# Fitting a minibinder beside a phenylalanine on a YbaK domain

A phenylalanine on one of the target's helices marked this binding site, alongside a patch of aliphatic side chains bordered by charged ones. The target was a YbaK/aminoacyl-tRNA synthetase-associated domain-containing protein from Euryarchaeota, and its partner was a 63-residue helical minibinder.

Target sequence: MKNLKERVKNYDTEFIEFKEKVRTVKQAEELLGISSREIIKSLVMIGDEPILCIIPGNKSIDFKKLRKFCENIRLATEEEVLNMTGYKVGGVPPILDIKVLIDKRVMNKEYVYGGGGNEHALLKIKPQDIVKINRNIEIVNIAK

Starting binder: NEEEEGMQILQFFFDEEEVEELEEAKEELSPEELLKRIKELMEDNGGTDEEARKAIRYLLKQQ

Structure prediction before any mutation:
């Protein structure tokens, strides 16, 4: 979280903190009063290397599309997420030091809301800045 | 922990409309029928029986 705040400090971002847990798209919708279309899910996968998949909150991963990028891809376990990213499931931000695949539909939004580094925080950020800040990121078609 | 994995599976394998369908179905279906429905929805994405069991446990525990 400290490193996350440093990485975003010069961009148009906002951390939004809650007393309540905000781990799911539903919780974020209710607490913010916004559509799931403005929320993003950050899902850690394992292929030949760790991969962060970012998709719109109202959609799911399309595994057929995703396997075009890595044939043997699977969901990371809770322990793998923590060990590889330093974040717990439910708090993973859209900015990491691993390979990132961001679904093209995310890019159509002015702002999105994703994990803010812990289960009580969200990060409001422009999709273009997600692309700028991540060192290894590709815009792809991986949702359905 | 199993609850965390179930939550991620539910959010990962299902879109918003499917989650709403499952939330309604849990009021009407037995756990066995609900698990069968979850497995059907996951089948196209290659979900395992173990993943389906984690998803249903999370879904039923939210109450």
């Amino acid at each position: 979280m400290k490193n996350l705040k440093e990485r975003v400090k010069n961009y148009d971002t906002e951390f939004i903190e809650f007393k309540e847990k905000v781990r799911t798209v539903k919780q974020a919708e209710e607490l913010l009063g916004i559509s799931s279309r403005e929320i993003i899910k950050s899902l850690v996968m394992i292929g030949d290397e760790p991969i962060l998949c970012i998709i719109p909150g109202n959609k799911s991963i399309d595994f057929k599309k995703l396997r075009k990028f890595c044939e043997n891809i699977r969901l990371a376990t809770e322990e793998e997420v923590l060990n590889m990213t330093g974040y717990k499931v439910g708090g993973v931000p859209p900015i990491l030091d691993i390979k990132v695949l961001i679904d093209k539909r995310v890019m159509n939004k002015e702002y999105v809301y994703g994990g803010g580094g812990n289960e009580h925080a969200l990060l409001k950020i422009k999709p273009q800045d997600i692309v700028k800040i991540n060192r290894n990121i590709e815009i792809v078609n991986i949702a359905k | 922990n199993e609850e965390e994995e179930g939550m991620q599976i539910l959010q990962f394998f299902f879109d918003e409309e499917e989650v709403e369908e499952l939330e309604e179905a849990k009021e009407e279906l037995s756990p066995e029928e609900l698990l069968k429905r979850i497995k059907e929805l996951m089948e196209d994405n290659g979900g395992t029986d173990e993943e389906a069991r984690k998803a249903i446990r999370y879904l039923l525990k939210q109450q």

All structures and binding effects here were computed, and would need experiments to confirm them.

The binder's first helix lay across the target's L43, I61, L75 and V89, ending against that phenylalanine, F63. Each candidate was made from, and compared with, the best design so far, called the reference.

## The first helix and the hydrophobic patch

N1K/Q11W/E16H was predicted to be deleterious. The original residues made hydrogen bonds to the target: N1 to E78, Q11 to V25 and K41, and E16 to S36 and N58. The candidate could not be placed reliably, leaving the fate of those bonds and the role of each edit unknown.

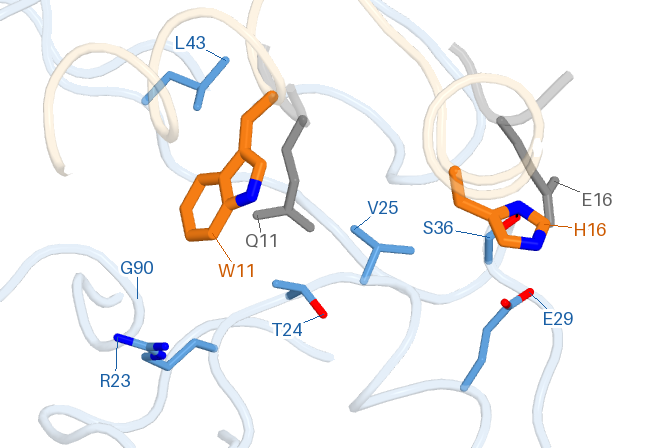
Q11W and E16H, with old side chains in gray, new ones in orange, and target residues including T24, V25, E29 and S36 in blue. Only one of the repeated predictions is pictured each time, with dashes for its possible hydrogen bonds; the text follows the consensus of the predictions, so the two can differ.

For Q8E, the predicted effect was negative. The binder's Q8 had rested against target L43, L75 and V89. No dependable pose emerged for glutamate, but burying a charge among those hydrophobic groups would plausibly be costly.

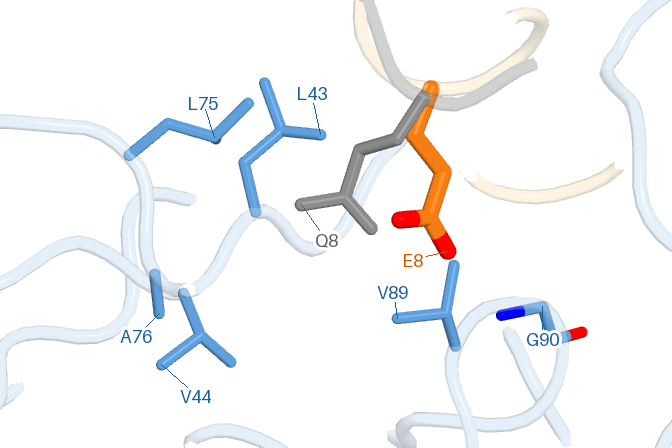
Q8E laid onto the earlier pose, near target L43, L75, A76 and V89.

F12A was predicted to stabilize the complex greatly, and it became the reference. Phenylalanine had contacted target L43 and I61; alanine met L43 and L75 and kept the backbone hydrogen bond with I61. The binder's E4, E5 and Q11 gained contacts with target V89, T77 and K41, respectively, although its N45 lost a hydrogen bond to K144. The small side chain probably let the whole helix settle more snugly.

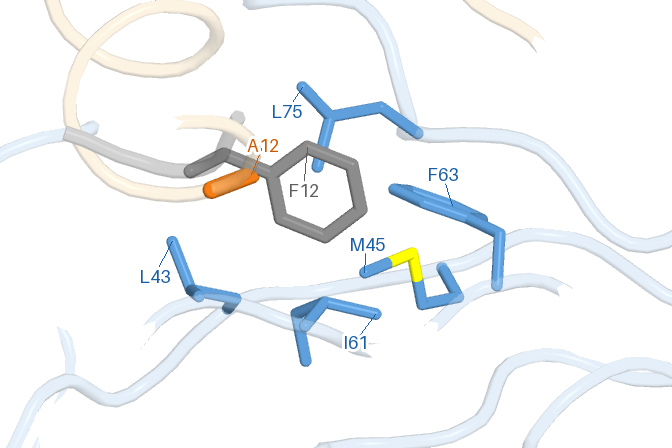
F12A among target L43, M45, I61, F63 and L75.

A12I/F14Y/E23W was predicted to be strongly deleterious and gave no trustworthy pose. Isoleucine may have crowded the spot beside target L43 and L75. However, the binder's F14 and E23, which had only grazed the target, changed too, so the cause was not isolated.

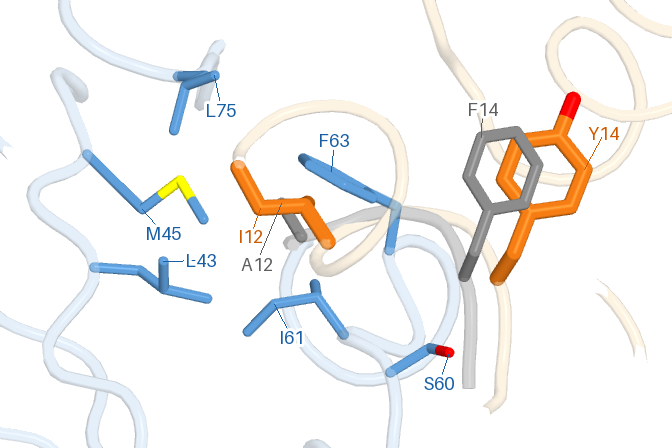
A12I and F14Y near target L43, S60, I61, F63 and L75.

## Where the first helix meets the loop

F13Y was predicted to be neutral. Either ring leaned against target F63, and the added hydroxyl found no evident partner. The reference kept phenylalanine.

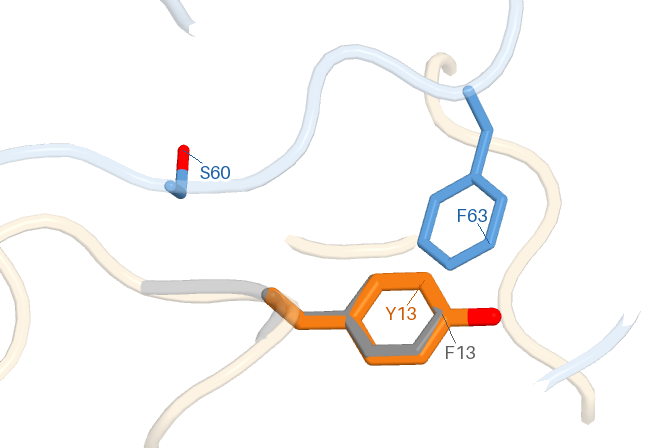
F13Y beside target S60 and F63.

F14Y alone had a large negative predicted effect. Both residues merely brushed target K41, K59 and S60. The binder's E4 came near the like-charged target E119, but the contacts did not explain so large a loss. This edit could have accounted for the result of A12I/F14Y/E23W.

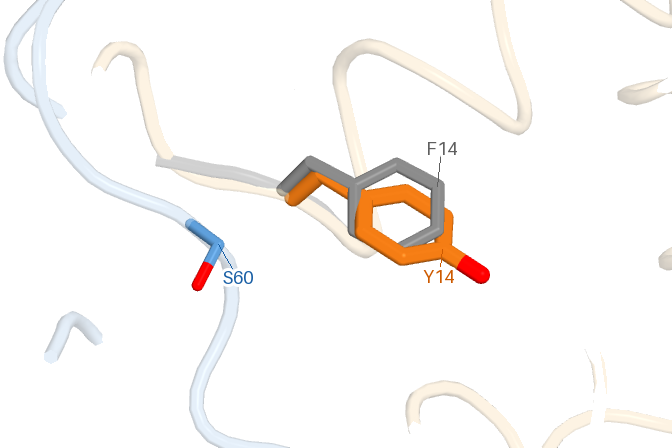
F14Y beside target S60.

Q11N/F13L/E23N was predicted to destabilize the complex severely. The shorter N11 kept its backbone hydrogen bond to target K41 but no longer nestled against T24 and K41. The binder's L13 still reached F63, while N23 lost a glancing contact with target K26. Other first-helix contacts with T77 and V89 also disappeared, suggesting that the combination loosened the helix.

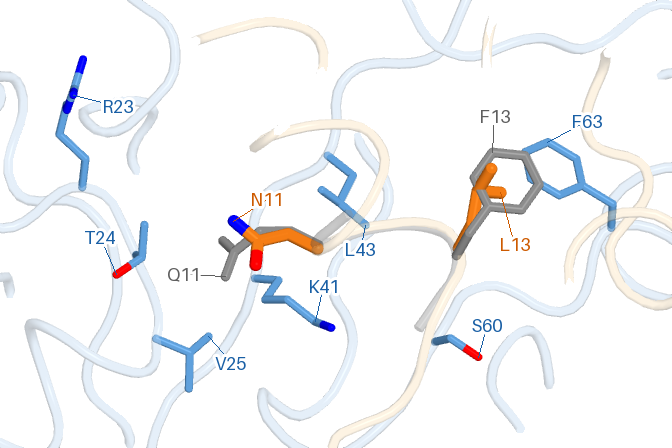
Q11N and F13L with target T24, V25, K41 and F63.

## The N-terminus and the polar rim

The predicted effect of N1S was negligible, so it was not kept. Serine gave up some contact with target E78 but preserved the hydrogen bond, which came from the binder's backbone and so needed no asparagine side chain.

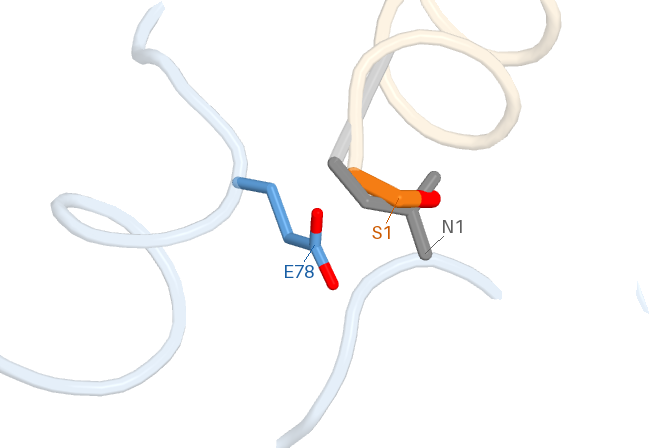
N1S beside target E78.

N1R/D15H/N45H was predicted to be highly deleterious. The binder's R1 lost the hydrogen bond to target E78. Both histidines engaged target K144, but H45 gave up asparagine's hydrogen bonds to the backbone of I61 and F63, and the binder's E16 parted from N58. The new contacts apparently could not repay these losses.

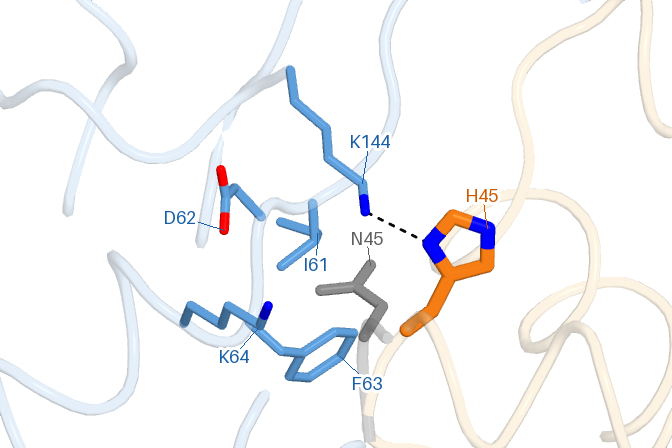
N45H near target I61, F63 and K144.

M7W left predicted stability about unchanged and was set aside. Methionine had touched target R23, T24 and V89. Tryptophan exchanged T24 for G90 and hydrogen-bonded to the backbone of R23, while the binder's E4, Q11 and A12 each lost some contact. Local gains may have been offset along the helix.

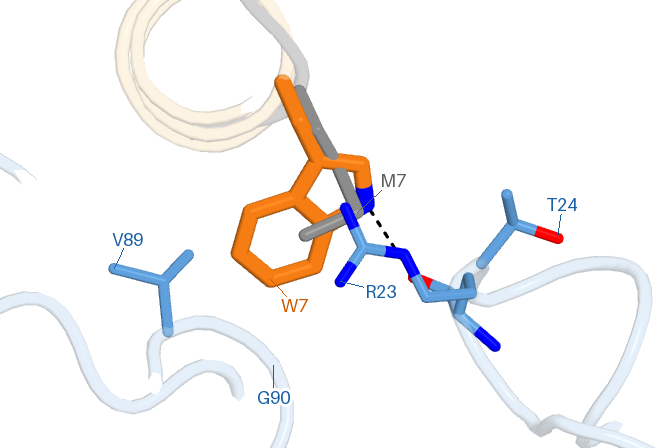
M7W among target R23, T24, V89 and G90.

## The central patch and its flanks

For A12F/E16V/E20K, the predicted effect was strongly negative, and no reliable complex was modelled. Restoring phenylalanine reversed the earlier large gain, which may have been enough to explain this. Valine also removed the side chain that had bonded to target S36, whereas the binder's E20 had made no lasting contact.

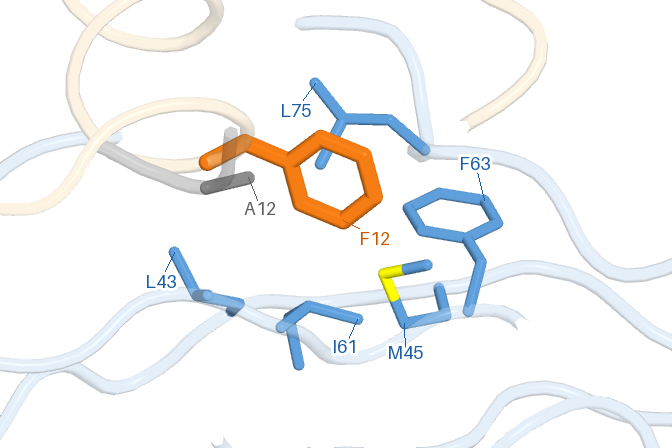
A12F among target L43, M45, I61, F63 and L75.

E5S/D15E/N45Q was predicted to destabilize the complex. The binder's S5 hydrogen-bonded to target E78 but lost contact with T77, and E15 stayed against K59. The longer Q45 reached target D62 and R67 while dropping the bond to I61's backbone. Either loss could have mattered.

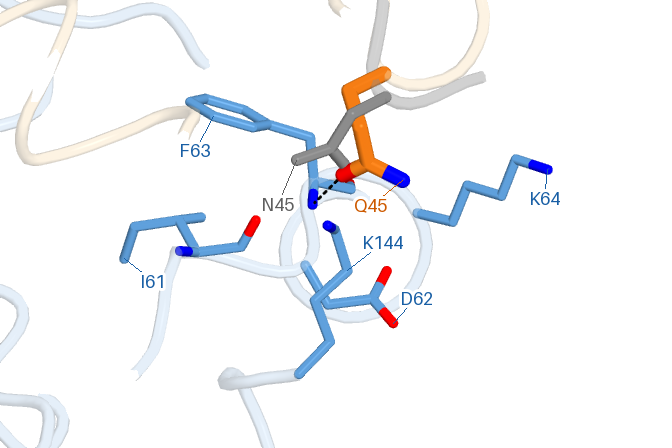
N45Q near target I61, D62, F63 and K144.

N1S/E5D/F13Y was predicted to be beneficial, and all three edits joined F12A in the new reference. S1 kept its backbone bond to target E78, D5 still met T77 and the backbone of E78, and Y13 stayed on F63. These nearly unchanged contacts did not explain the gain. N1S and F13Y had each been neutral alone, so either the shorter acid or the combination may have been responsible.

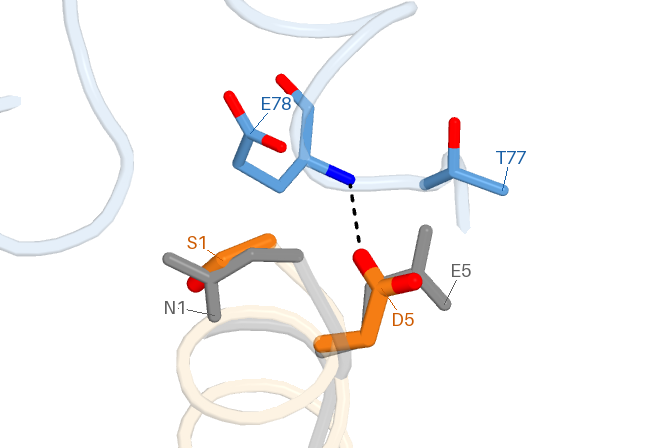
E5D and N1S beside target T77 and E78.

A12M was predicted to be strongly deleterious. Methionine retained alanine's contacts and added side-chain contact with target M45, I61 and F63, but the binder's I9 lost touch with L75. As with phenylalanine, bulk here probably kept the helix from seating well, even though the residue itself touched more of the target.

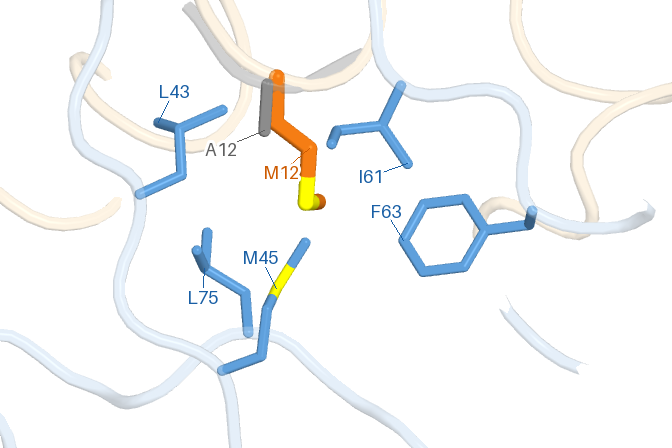
A12M among target L43, M45, I61, F63 and L75.

## The loops and supporting helices

F14R was predicted to destabilize the complex greatly, and its pose was uncertain. Phenylalanine had only skimmed target K41, K59 and S60, yet neither tyrosine nor arginine could replace it. It may have supported the binder's own structure where the first helix turned into the loop.

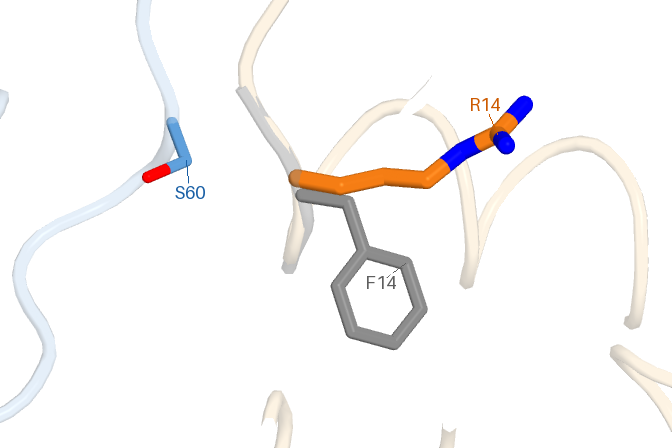
F14R beside target S60.

L29E/I38A/I56F was predicted to be neutral and was not carried forward. None of these binder positions touched the target consistently, before or after. Elsewhere, the binder's E23 gained a salt bridge with target K26, and N45 traded I61 and F63 for a hydrogen bond to K144, shifts that may have balanced out.

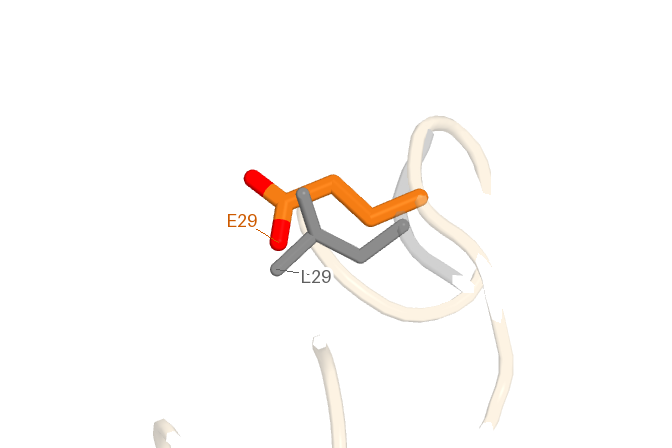
L29E, with the old binder laid onto the new pose and no target residue close enough to draw.

## Around the target's F63

E4N/A12T/E16K had essentially no predicted effect, so the reference stood. The binder's N4 replaced a salt bridge to target R23 with hydrogen bonds to R23 and E78, while K16 turned a like-charge encounter with target E29 into a salt bridge but lost the bond to S36. T12 kept its backbone bond and contacted target I61, F63 and L75. Threonine may have been small enough to fit, or the other edits may have masked a cost.

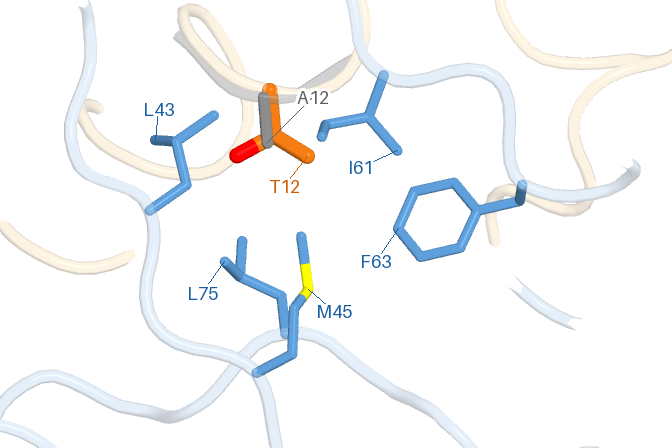
A12T among target L43, M45, I61, F63 and L75.

Y13R was predicted to be neutral, and tyrosine stayed. Arginine also lay against target F63, perhaps because its aliphatic stem and flat guanidinium group could stand in for a ring.

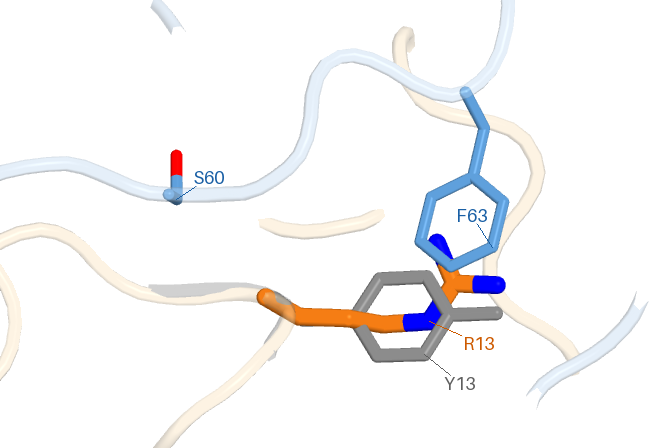
Y13R beside target S60 and F63.

## The whole interface

The best design carried N1S/E5D/F12A/F13Y and was predicted to form a far more stable complex than the starting binder, with a confidently modelled interface.

Final binder: SEEEDGMQILQAYFDEEEVEELEEAKEELSPEELLKRIKELMEDNGGTDEEARKAIRYLLKQQ

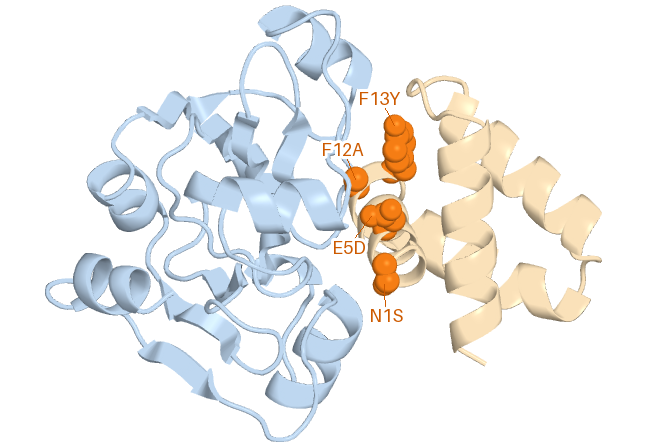
The final complex, with the target in pale blue, the binder in pale orange, and the side chains changed by N1S/E5D/F12A/F13Y as orange spheres.

The predictions favored a first helix seated closely on the target's hydrophobic patch. The clearest preference was for a small residue at binder position 12, where alanine met target L43 and L75 and made a backbone bond with I61. Uncharged glutamine was preferred at position 8 and phenylalanine at 14. Position 13 accepted phenylalanine, tyrosine or arginine against target F63, and position 7 accepted methionine or tryptophan.

Around that center, the favored binder used polar residues: S1 and D5 at target E78, Q11 at T24 and K41, and N45 at the backbone of I61 and F63, although the evidence for these came mostly from combined edits. The predictions argued most directly against a negative charge at position 8, a bulky side chain at 12 and a more polar replacement for the binder's F14.